The target was the single-stranded DNA-binding protein of a Saprospiraceae bacterium.

Target sequence: MKNLFNTVQLIGHLGQKPEIFTLETGRMVARVSLATNEQYYSSSGEKVNNTSWHNLVAWDKKANFLEKYFAKGNRVLVHGRIATRQYEDKNGIKRNVTEVIVSDLMKFDKSEV

Starting antibody Fv, with VH and VL each numbered sequentially: VH: QVQLVQSGGGLVKPGGSLRLSCAASGFTINSYDMSWIRQAPGKGLEWVSDIYARPNEKEYADFVKGRLTISRDNVKNSMYLHMNSLRVEDTAVYYCARDKRGYDVWGQGTLVTVSA VL: EIVMTQSPGTLSLSPGETATLSCRASQMVQSFLLAWYQQRRGQAPRLLIYGASKRYTDTPDRFRGSGSGTDFILTISRLEPEDFAVYYCQYIDLNYNTFGQGTKLEIK

Predicted starting complex, target first:
């Protein structure tokens, strides 16, 4: 049974080729951005387009899958959970980042480029 | 030329052990995900095990868990299947394969016969 | 679990004819993860089609893959003597690695 307290589903396009890192422990991580688009009509009837960017993070087997089969511009369905982490940048400033930790990925039937 | 050359099969009694070898030439075996697939006489193909280039992980089909171990040796550019506690139903031709958007390179196959 | 069911089990045709081989998944699957292999008698399998429809290197253009969802087809036009072999479909995702049981294409 899936965790209903922290679950997200997104459909969008990958912003770049996934970035791969291998940790000293042998664990693999992939990071890639996902663009989601929404349209709505303003009070004046004008069509408005809005793009939101999401940070996808995939671990181990899911990172391997992402590296192997996915590329910039692919339209994907992502299922995962939201996580916020804090880190310190190179200037000593604490930063918050919100990530989608991938549990499942699907690619819509599009030609790879 | 890219190729996988297998060795190490044979006849063994139930409960016995064998090590199958798969040597790569024309590519670095540690740069690719690799698999073992088997085919019982007159039957279809059946996935056995994977070893990933990365992450540092291995996977096994449920029917072989605990009995078979996959490994690789970068110096010899080779992959191995260590087979223990063999059963009559493990009788098959065993293939190694490179996994690159499908199994694009296959070894020639090695027969393992488990018979009393 | 996902089961890939191939039909027919055996298909008897003559050279020059067109073969249609079916692979059905027990549930919806992603077509970019579906592959087809040819195995001639006494040989290792070889990759023909990946991503359901993309021909692998040196696969003749008379081999065409199609389908999506649960139903996938390999069509072999203008059959040559070397095409009489066993064909397997395969699906691999994060959770499953499974072959169909094969279709034997034999000369009539």
């Amino acid at each position: 049974m899936k965790n209903l307290f922290n679950t997200v589903q997104l459909i969008g396009h990958l912003g770049q080729k996934p970035e791969i890192f291998t940790l000293e422990t042998g664990r693999m991580v992939a990071r890639v951005s996902l663009a989601t688009n929404e349209q709505y009509y303003s009070s004046s009837g004008e069509k408005v387009n809005n793009t939101s960017w999401h940070n996808l993070v995939a671990w181990d087997k899911k990172a391997n899958f992402l590296e192997k089969y996915f590329a910039k511009g692919n339209r994907v369905l992502v299922h995962g959970r939201i996580a916020t982490r804090q880190y310190e940048d190179k200037n000593g400033i604490k930063r918050n980042v919100t990530e989608v930790i991938v549990s499942d990925l699907m690619k819509f039937d599009k030609s790879e480029v | 030329q890219v190729q996988l050359v297998q060795s190490g099969g044979g006849l063994v009694k139930p409960g016995g052990s064998l090590r199958l070898s798969c040597a790569a030439s024309g590519f670095t075996i540690n740069s690719y995900d690799m698999s073992w697939i088997r085919q019982a006489p007159g039957k279809g193909l059946e996935w056995v095990s994977d070893i990933y280039a990365r992450p540092n992980e291995k996977e096994y089909a449920d029917f072989v868990k605990g009995r078979l171990t996959i490994s690789r040796d970068n110096v010899k550019n080779s992959m191995y299947l260590h087979m223990n506690s063999l059963r009559v139903e493990d009788t098959a031709v065993y293939y190694c394969a490179r996994d690159k958007r499908g199994y694009d390179v296959w070894g020639q196959g090695t027969l393992v016969t488990v018979s009393a | 679990e996902i089961v890939m069911t191939q039909s027919p089990g055996t298909l008897s045709l003559s050279p020059g004819e067109t073969a249609t081989l079916s692979c059905r998944a027990s549930q919806m699957v992603q077509s970019f993860l579906l592959a087809w292999y040819q195995q001639r008698r006494g040989q290792a399998p070889r990759l023909l089609i990946y991503g359901a429809s993309k021909r692998y290197t040196d696969t003749p253009d008379r081999f065409r893959g199609s389908g999506s969802g649960t139903d996938f087809i390999l069509t072999i036009s203008r059959l040559e003597p070397e095409d009489f072999a066993v064909y397997y479909c395969q699906y691999i995702d994060l959770n499953y690695n499974t072959f169909g049981q094969g279709t034997k294409l034999e000369i009539k």

All structures and effects on binding described here came from computational prediction, not from laboratory measurement.

The VH p.Arg54Asn variant showed far poorer predicted binding than the starting design. In CDR-H2, Arg54 had rested against target Met28 and formed a salt bridge with target Glu67. Asparagine is shorter and neutral, so the loss of reach and charge may explain why no reliable pose emerged.

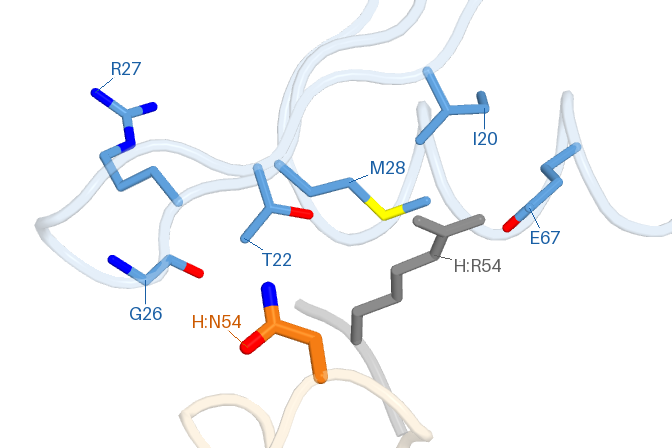
VH p.Arg54Asn overlaid on the earlier pose, with the old side chain gray, the new one orange, and target residues including Met28 and Glu67 blue. These views use one predicted model apiece and draw its polar contacts as dashes; the discussion ignores those that don't recur across predictions.

With VH p.Arg101Lys, predicted binding was enhanced, and this variant became the incumbent. The CDR-H3 residue gave up a salt bridge to Glu112, near the end of the target chain, and lay against target Tyr69 instead. Contact between lysine's methylene groups and that ring may have been worth more than an exposed ion pair.

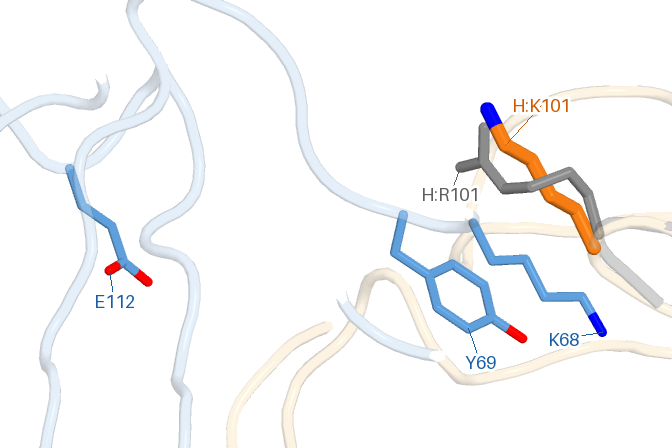
VH p.Arg101Lys with target Lys68, Tyr69 and Glu112.

In our screen, VH p.Glu57Asp, VH p.Asp99Glu and VL p.Leu33Ile together were predicted to weaken binding sharply. Locally, little looked amiss: VH Asp57 hardly met the like-charged target Asp60, VH Glu99 kept the salt bridge to target Lys68, and VL Ile33 still contacted target Phe65 and Tyr69. Elsewhere, however, VH Lys101 lost target Tyr69 and VL Phe32 lost target Phe65. Disturbed aromatic packing was a possible cause, though no single substitution could be blamed.

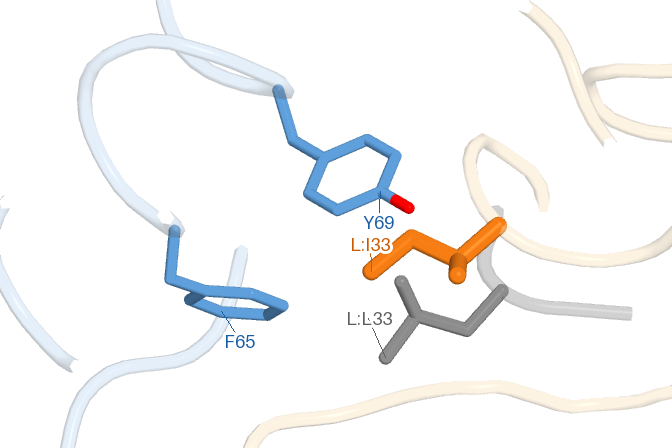
VL p.Leu33Ile with target Phe65 and Tyr69.

The variant combining VH p.Lys101Phe, VL p.Phe32Thr and VL p.Leu94Val showed much poorer modelled binding and had no dependable pose. VL Phe32 had covered target Phe65, Tyr69, Phe70 and Lys107, while VL Leu94 had lain against target Lys61, Lys62 and Phe65. Shrinking both could have stripped cover from this largely aromatic patch, but the simultaneous loss of VH Lys101 left the cause open.

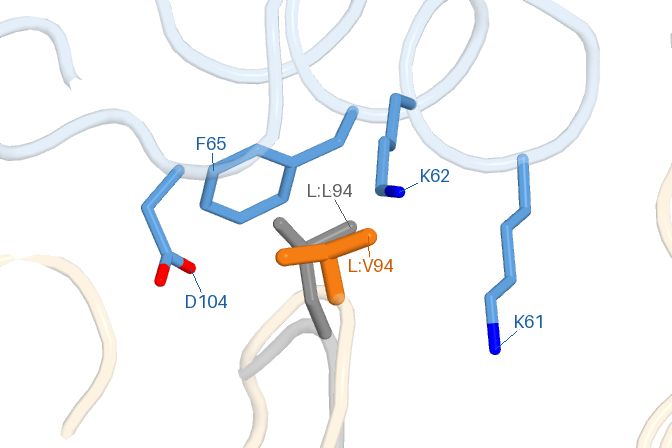
VL p.Leu94Val with target Lys61, Lys62, Phe65 and Asp104.

With VH p.Asp33Gln, predicted binding was roughly preserved. In CDR-H1, aspartate had made a hydrogen bond to target Asn64 and a salt bridge to target Lys68, whereas glutamine only grazed them. New packing elsewhere, on target Lys61 and Lys68, perhaps compensated. The incumbent kept its aspartate.

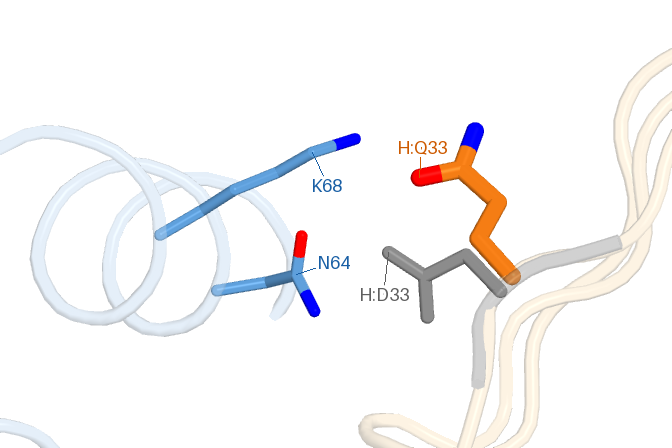
VH p.Asp33Gln with target Asn64 and Lys68.

Together, VH p.Glu59Arg, VL p.Phe32Arg and VL p.Leu33Phe were predicted to weaken binding greatly, and the model found no convincing pose. The first put a positive charge where glutamate had paired with target Lys61. The second put another by the target's aromatic patch and Lys107, and the third added bulk where leucine had fitted against target Phe65 and Tyr69. Any of these could have contributed.

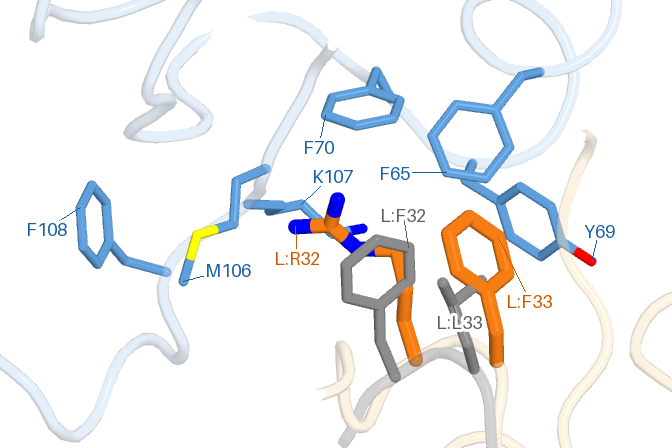
VL p.Phe32Arg and p.Leu33Phe overlaid on the earlier pose, with target Phe65, Tyr69, Phe70 and Lys107.

The variant carrying VH p.Pro55Ser, VH p.Glu59Asp and VL p.Phe32Tyr showed better predicted binding and became the incumbent. VH Ser55 stayed against target Asp60 but left Met28, and VH Asp59 retained the salt bridge to target Lys61. In CDR-L1, Tyr32 gave up target Phe65 and Phe70, kept Tyr69, and gained a hydrogen bond to the backbone of target Lys107. A ring with a hydroxyl plausibly suited this spot, where aromatic surface adjoins a strand, but the credit belonged to the trio.

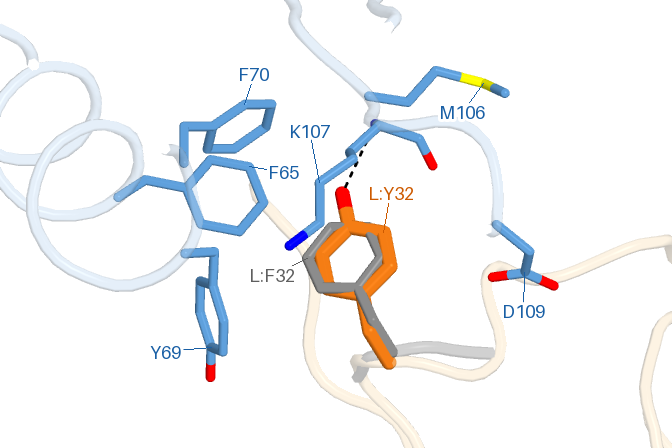
VL p.Phe32Tyr with target Phe65, Tyr69, Phe70 and Lys107.

With VH p.Asp59Trp, predicted binding was diminished. Tryptophan lay against target Lys61 but could not replace the salt bridge, suggesting that this lysine was better served by an opposite charge than by bulk.

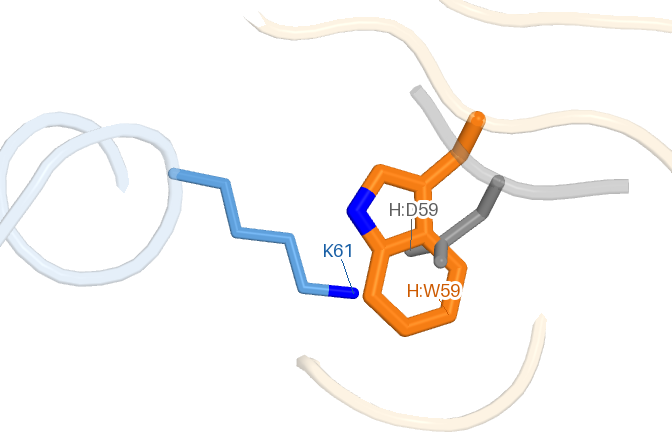
VH p.Asp59Trp with target Lys61.

In our screen, VH p.Lys58Thr was predicted to leave binding essentially unchanged. Neither side chain at this CDR-H2 position made lasting contact with the target, and the incumbent stood.

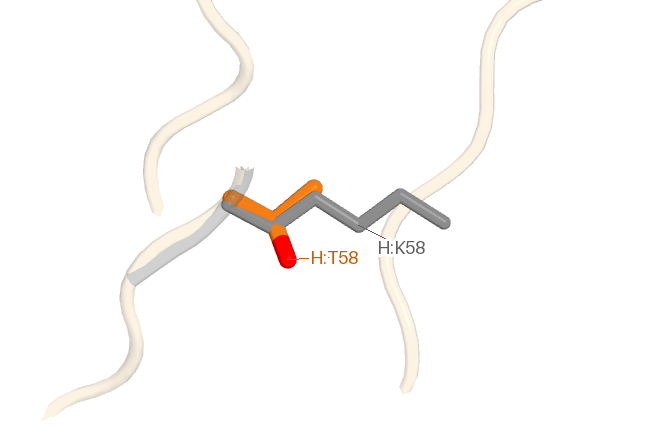
VH p.Lys58Thr, with no target residue near enough to draw.

The VH p.Gly102Met variant showed about the same computed binding and was not kept. Methionine, like glycine, only brushed target Tyr69, so the added hydrophobic side chain apparently found little to bury itself against.

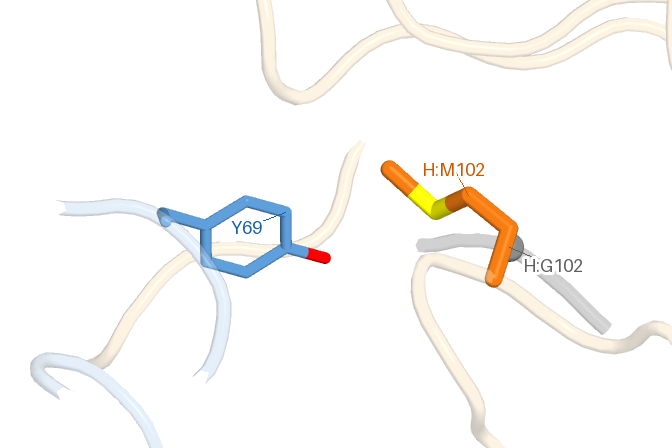
VH p.Gly102Met with target Tyr69.

With VH p.Asp33Gln, p.Ala53Pro and p.Asn56His together, predicted binding was enhanced, giving a new incumbent. This time VH Gln33 hydrogen-bonded to both target Asn64 and Lys68. VH Pro53 settled against target Asn64, while VH His56 only skimmed target Thr25 and Gly26. Nearby, VH Arg54 gained contact with target Thr22 and a backbone-to-backbone hydrogen bond with Met28, and VH Ser55 hydrogen-bonded to target Asp60. CDR-H2 thus seemed better seated, although no one substitution could claim the gain.

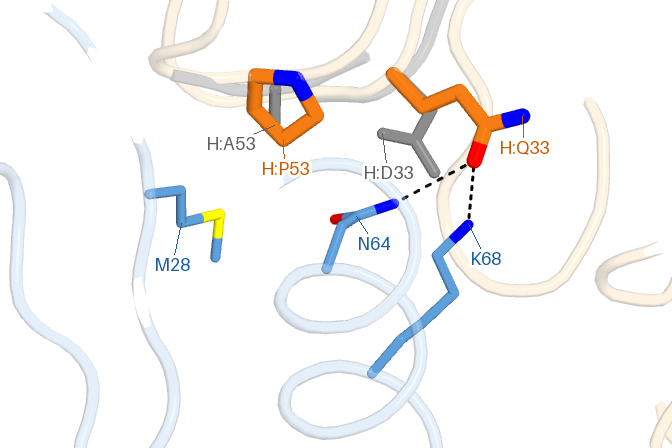
VH p.Asp33Gln and p.Ala53Pro with target Met28, Asn64 and Lys68.

VH p.Pro53Ile was predicted to weaken binding. Isoleucine reached target Met28 as well as Asn64, but neighboring VH Arg54 lost its packing and backbone bond with Met28 and its salt bridge to target Glu67. The bulkier, branched side chain probably displaced a more valuable neighbor.

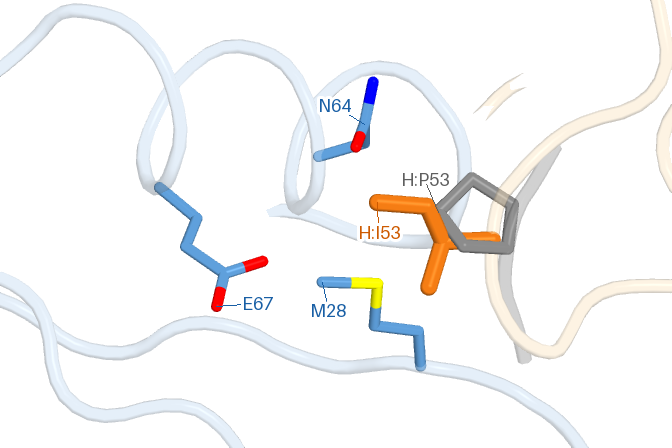
VH p.Pro53Ile with target Met28, Asn64 and Glu67.

The VH p.Pro53Ala variant showed largely unchanged predicted binding. Alanine made a backbone hydrogen bond to target Asn64, while VH Gln33 lost its bond to that residue. Compactness, more than proline's ring, therefore seemed to matter here. The incumbent retained proline.

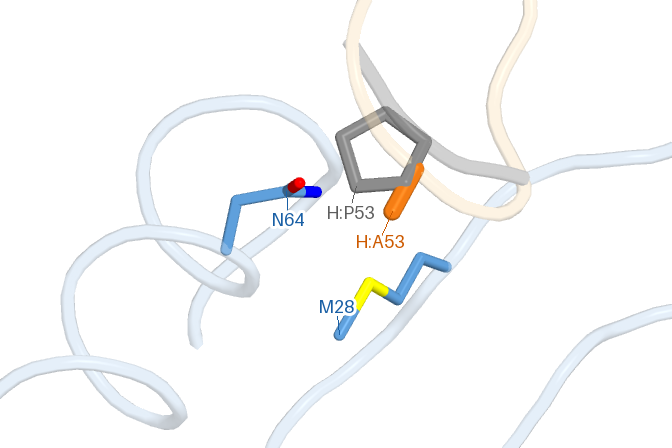
VH p.Pro53Ala with target Met28 and Asn64.

With VL p.Ser31Asn, modelled binding was broadly preserved, and serine stayed. It had only skirted target Asp109, and asparagine made no persistent contact, so this CDR-L1 position appeared to contribute little.

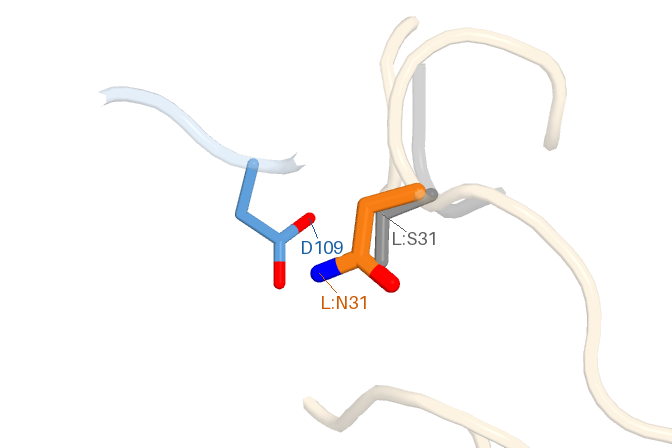
VL p.Ser31Asn with target Asp109.

In our screen, VH p.Gln33Asp, VH p.Asp59Glu and VL p.Tyr32Phe, all returns to starting residues, were together predicted to weaken binding severely. VH Asp33 and Glu59 formed salt bridges with target Lys68 and Lys61, respectively, but VL Phe32 lacked the hydrogen bond to the target Lys107 backbone. The recently gained contacts of VH Arg54 and Ser55 also vanished. Salt bridges apparently could not offset these losses, though the three substitutions were not separated.

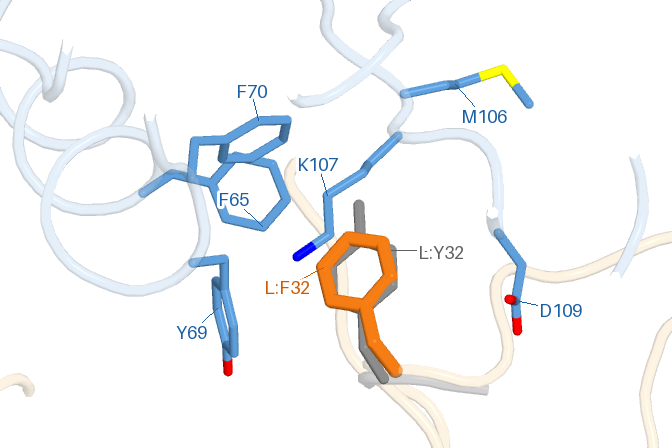
VL p.Tyr32Phe with target Phe65, Tyr69, Phe70 and Lys107.

The best design overall carried VH p.Asp33Gln, p.Ala53Pro, p.Pro55Ser, p.Asn56His, p.Glu59Asp and p.Arg101Lys, plus VL p.Phe32Tyr. It had a confidently modelled interface and was predicted to bind far better than the start.

Its sequence was: VH: QVQLVQSGGGLVKPGGSLRLSCAASGFTINSYQMSWIRQAPGKGLEWVSDIYPRSHEKDYADFVKGRLTISRDNVKNSMYLHMNSLRVEDTAVYYCARDKKGYDVWGQGTLVTVSA VL: EIVMTQSPGTLSLSPGETATLSCRASQMVQSYLLAWYQQRRGQAPRLLIYGASKRYTDTPDRFRGSGSGTDFILTISRLEPEDFAVYYCQYIDLNYNTFGQGTKLEIK

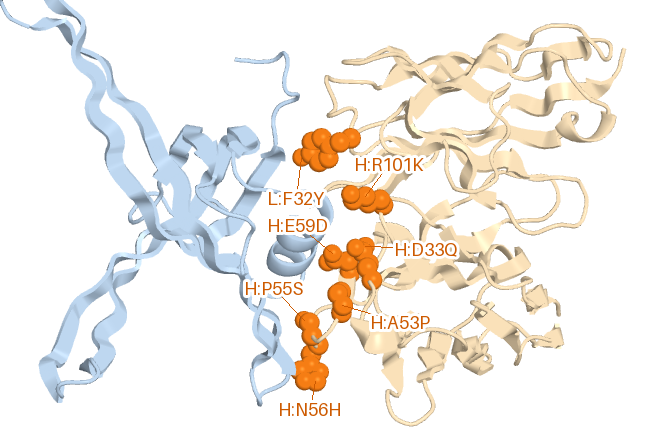
The final complex, with the target pale blue, the binder pale orange, and side chains differing from the start as orange spheres.

The predictions favored a binder that gripped the target's helix from Lys61 to Tyr69 and the strands beside it. On VH, that meant a long, positive Arg54 reaching target Met28 and Glu67, with a compact neighbor at 53. It also meant acids at VH 59 and 99 for target Lys61 and Lys68, a hydrogen-bonding residue at VH 33 for target Asn64 and Lys68, and lysine at VH 101 against target Tyr69. On VL, the favored design had leucines at 33 and 94 covering target Phe65, and Tyr32 linking target Tyr69 to the Lys107 backbone, although these positions were varied only in combinations.

The predictions argued against shortening and neutralizing VH Arg54, crowding it from position 53, or trading the acid at VH 59 for bulk. Less certainly, they disfavored small or charged replacements for the ring at VL 32. The substitutions tried at VH 58, VH 102 and VL 31 made little predicted difference.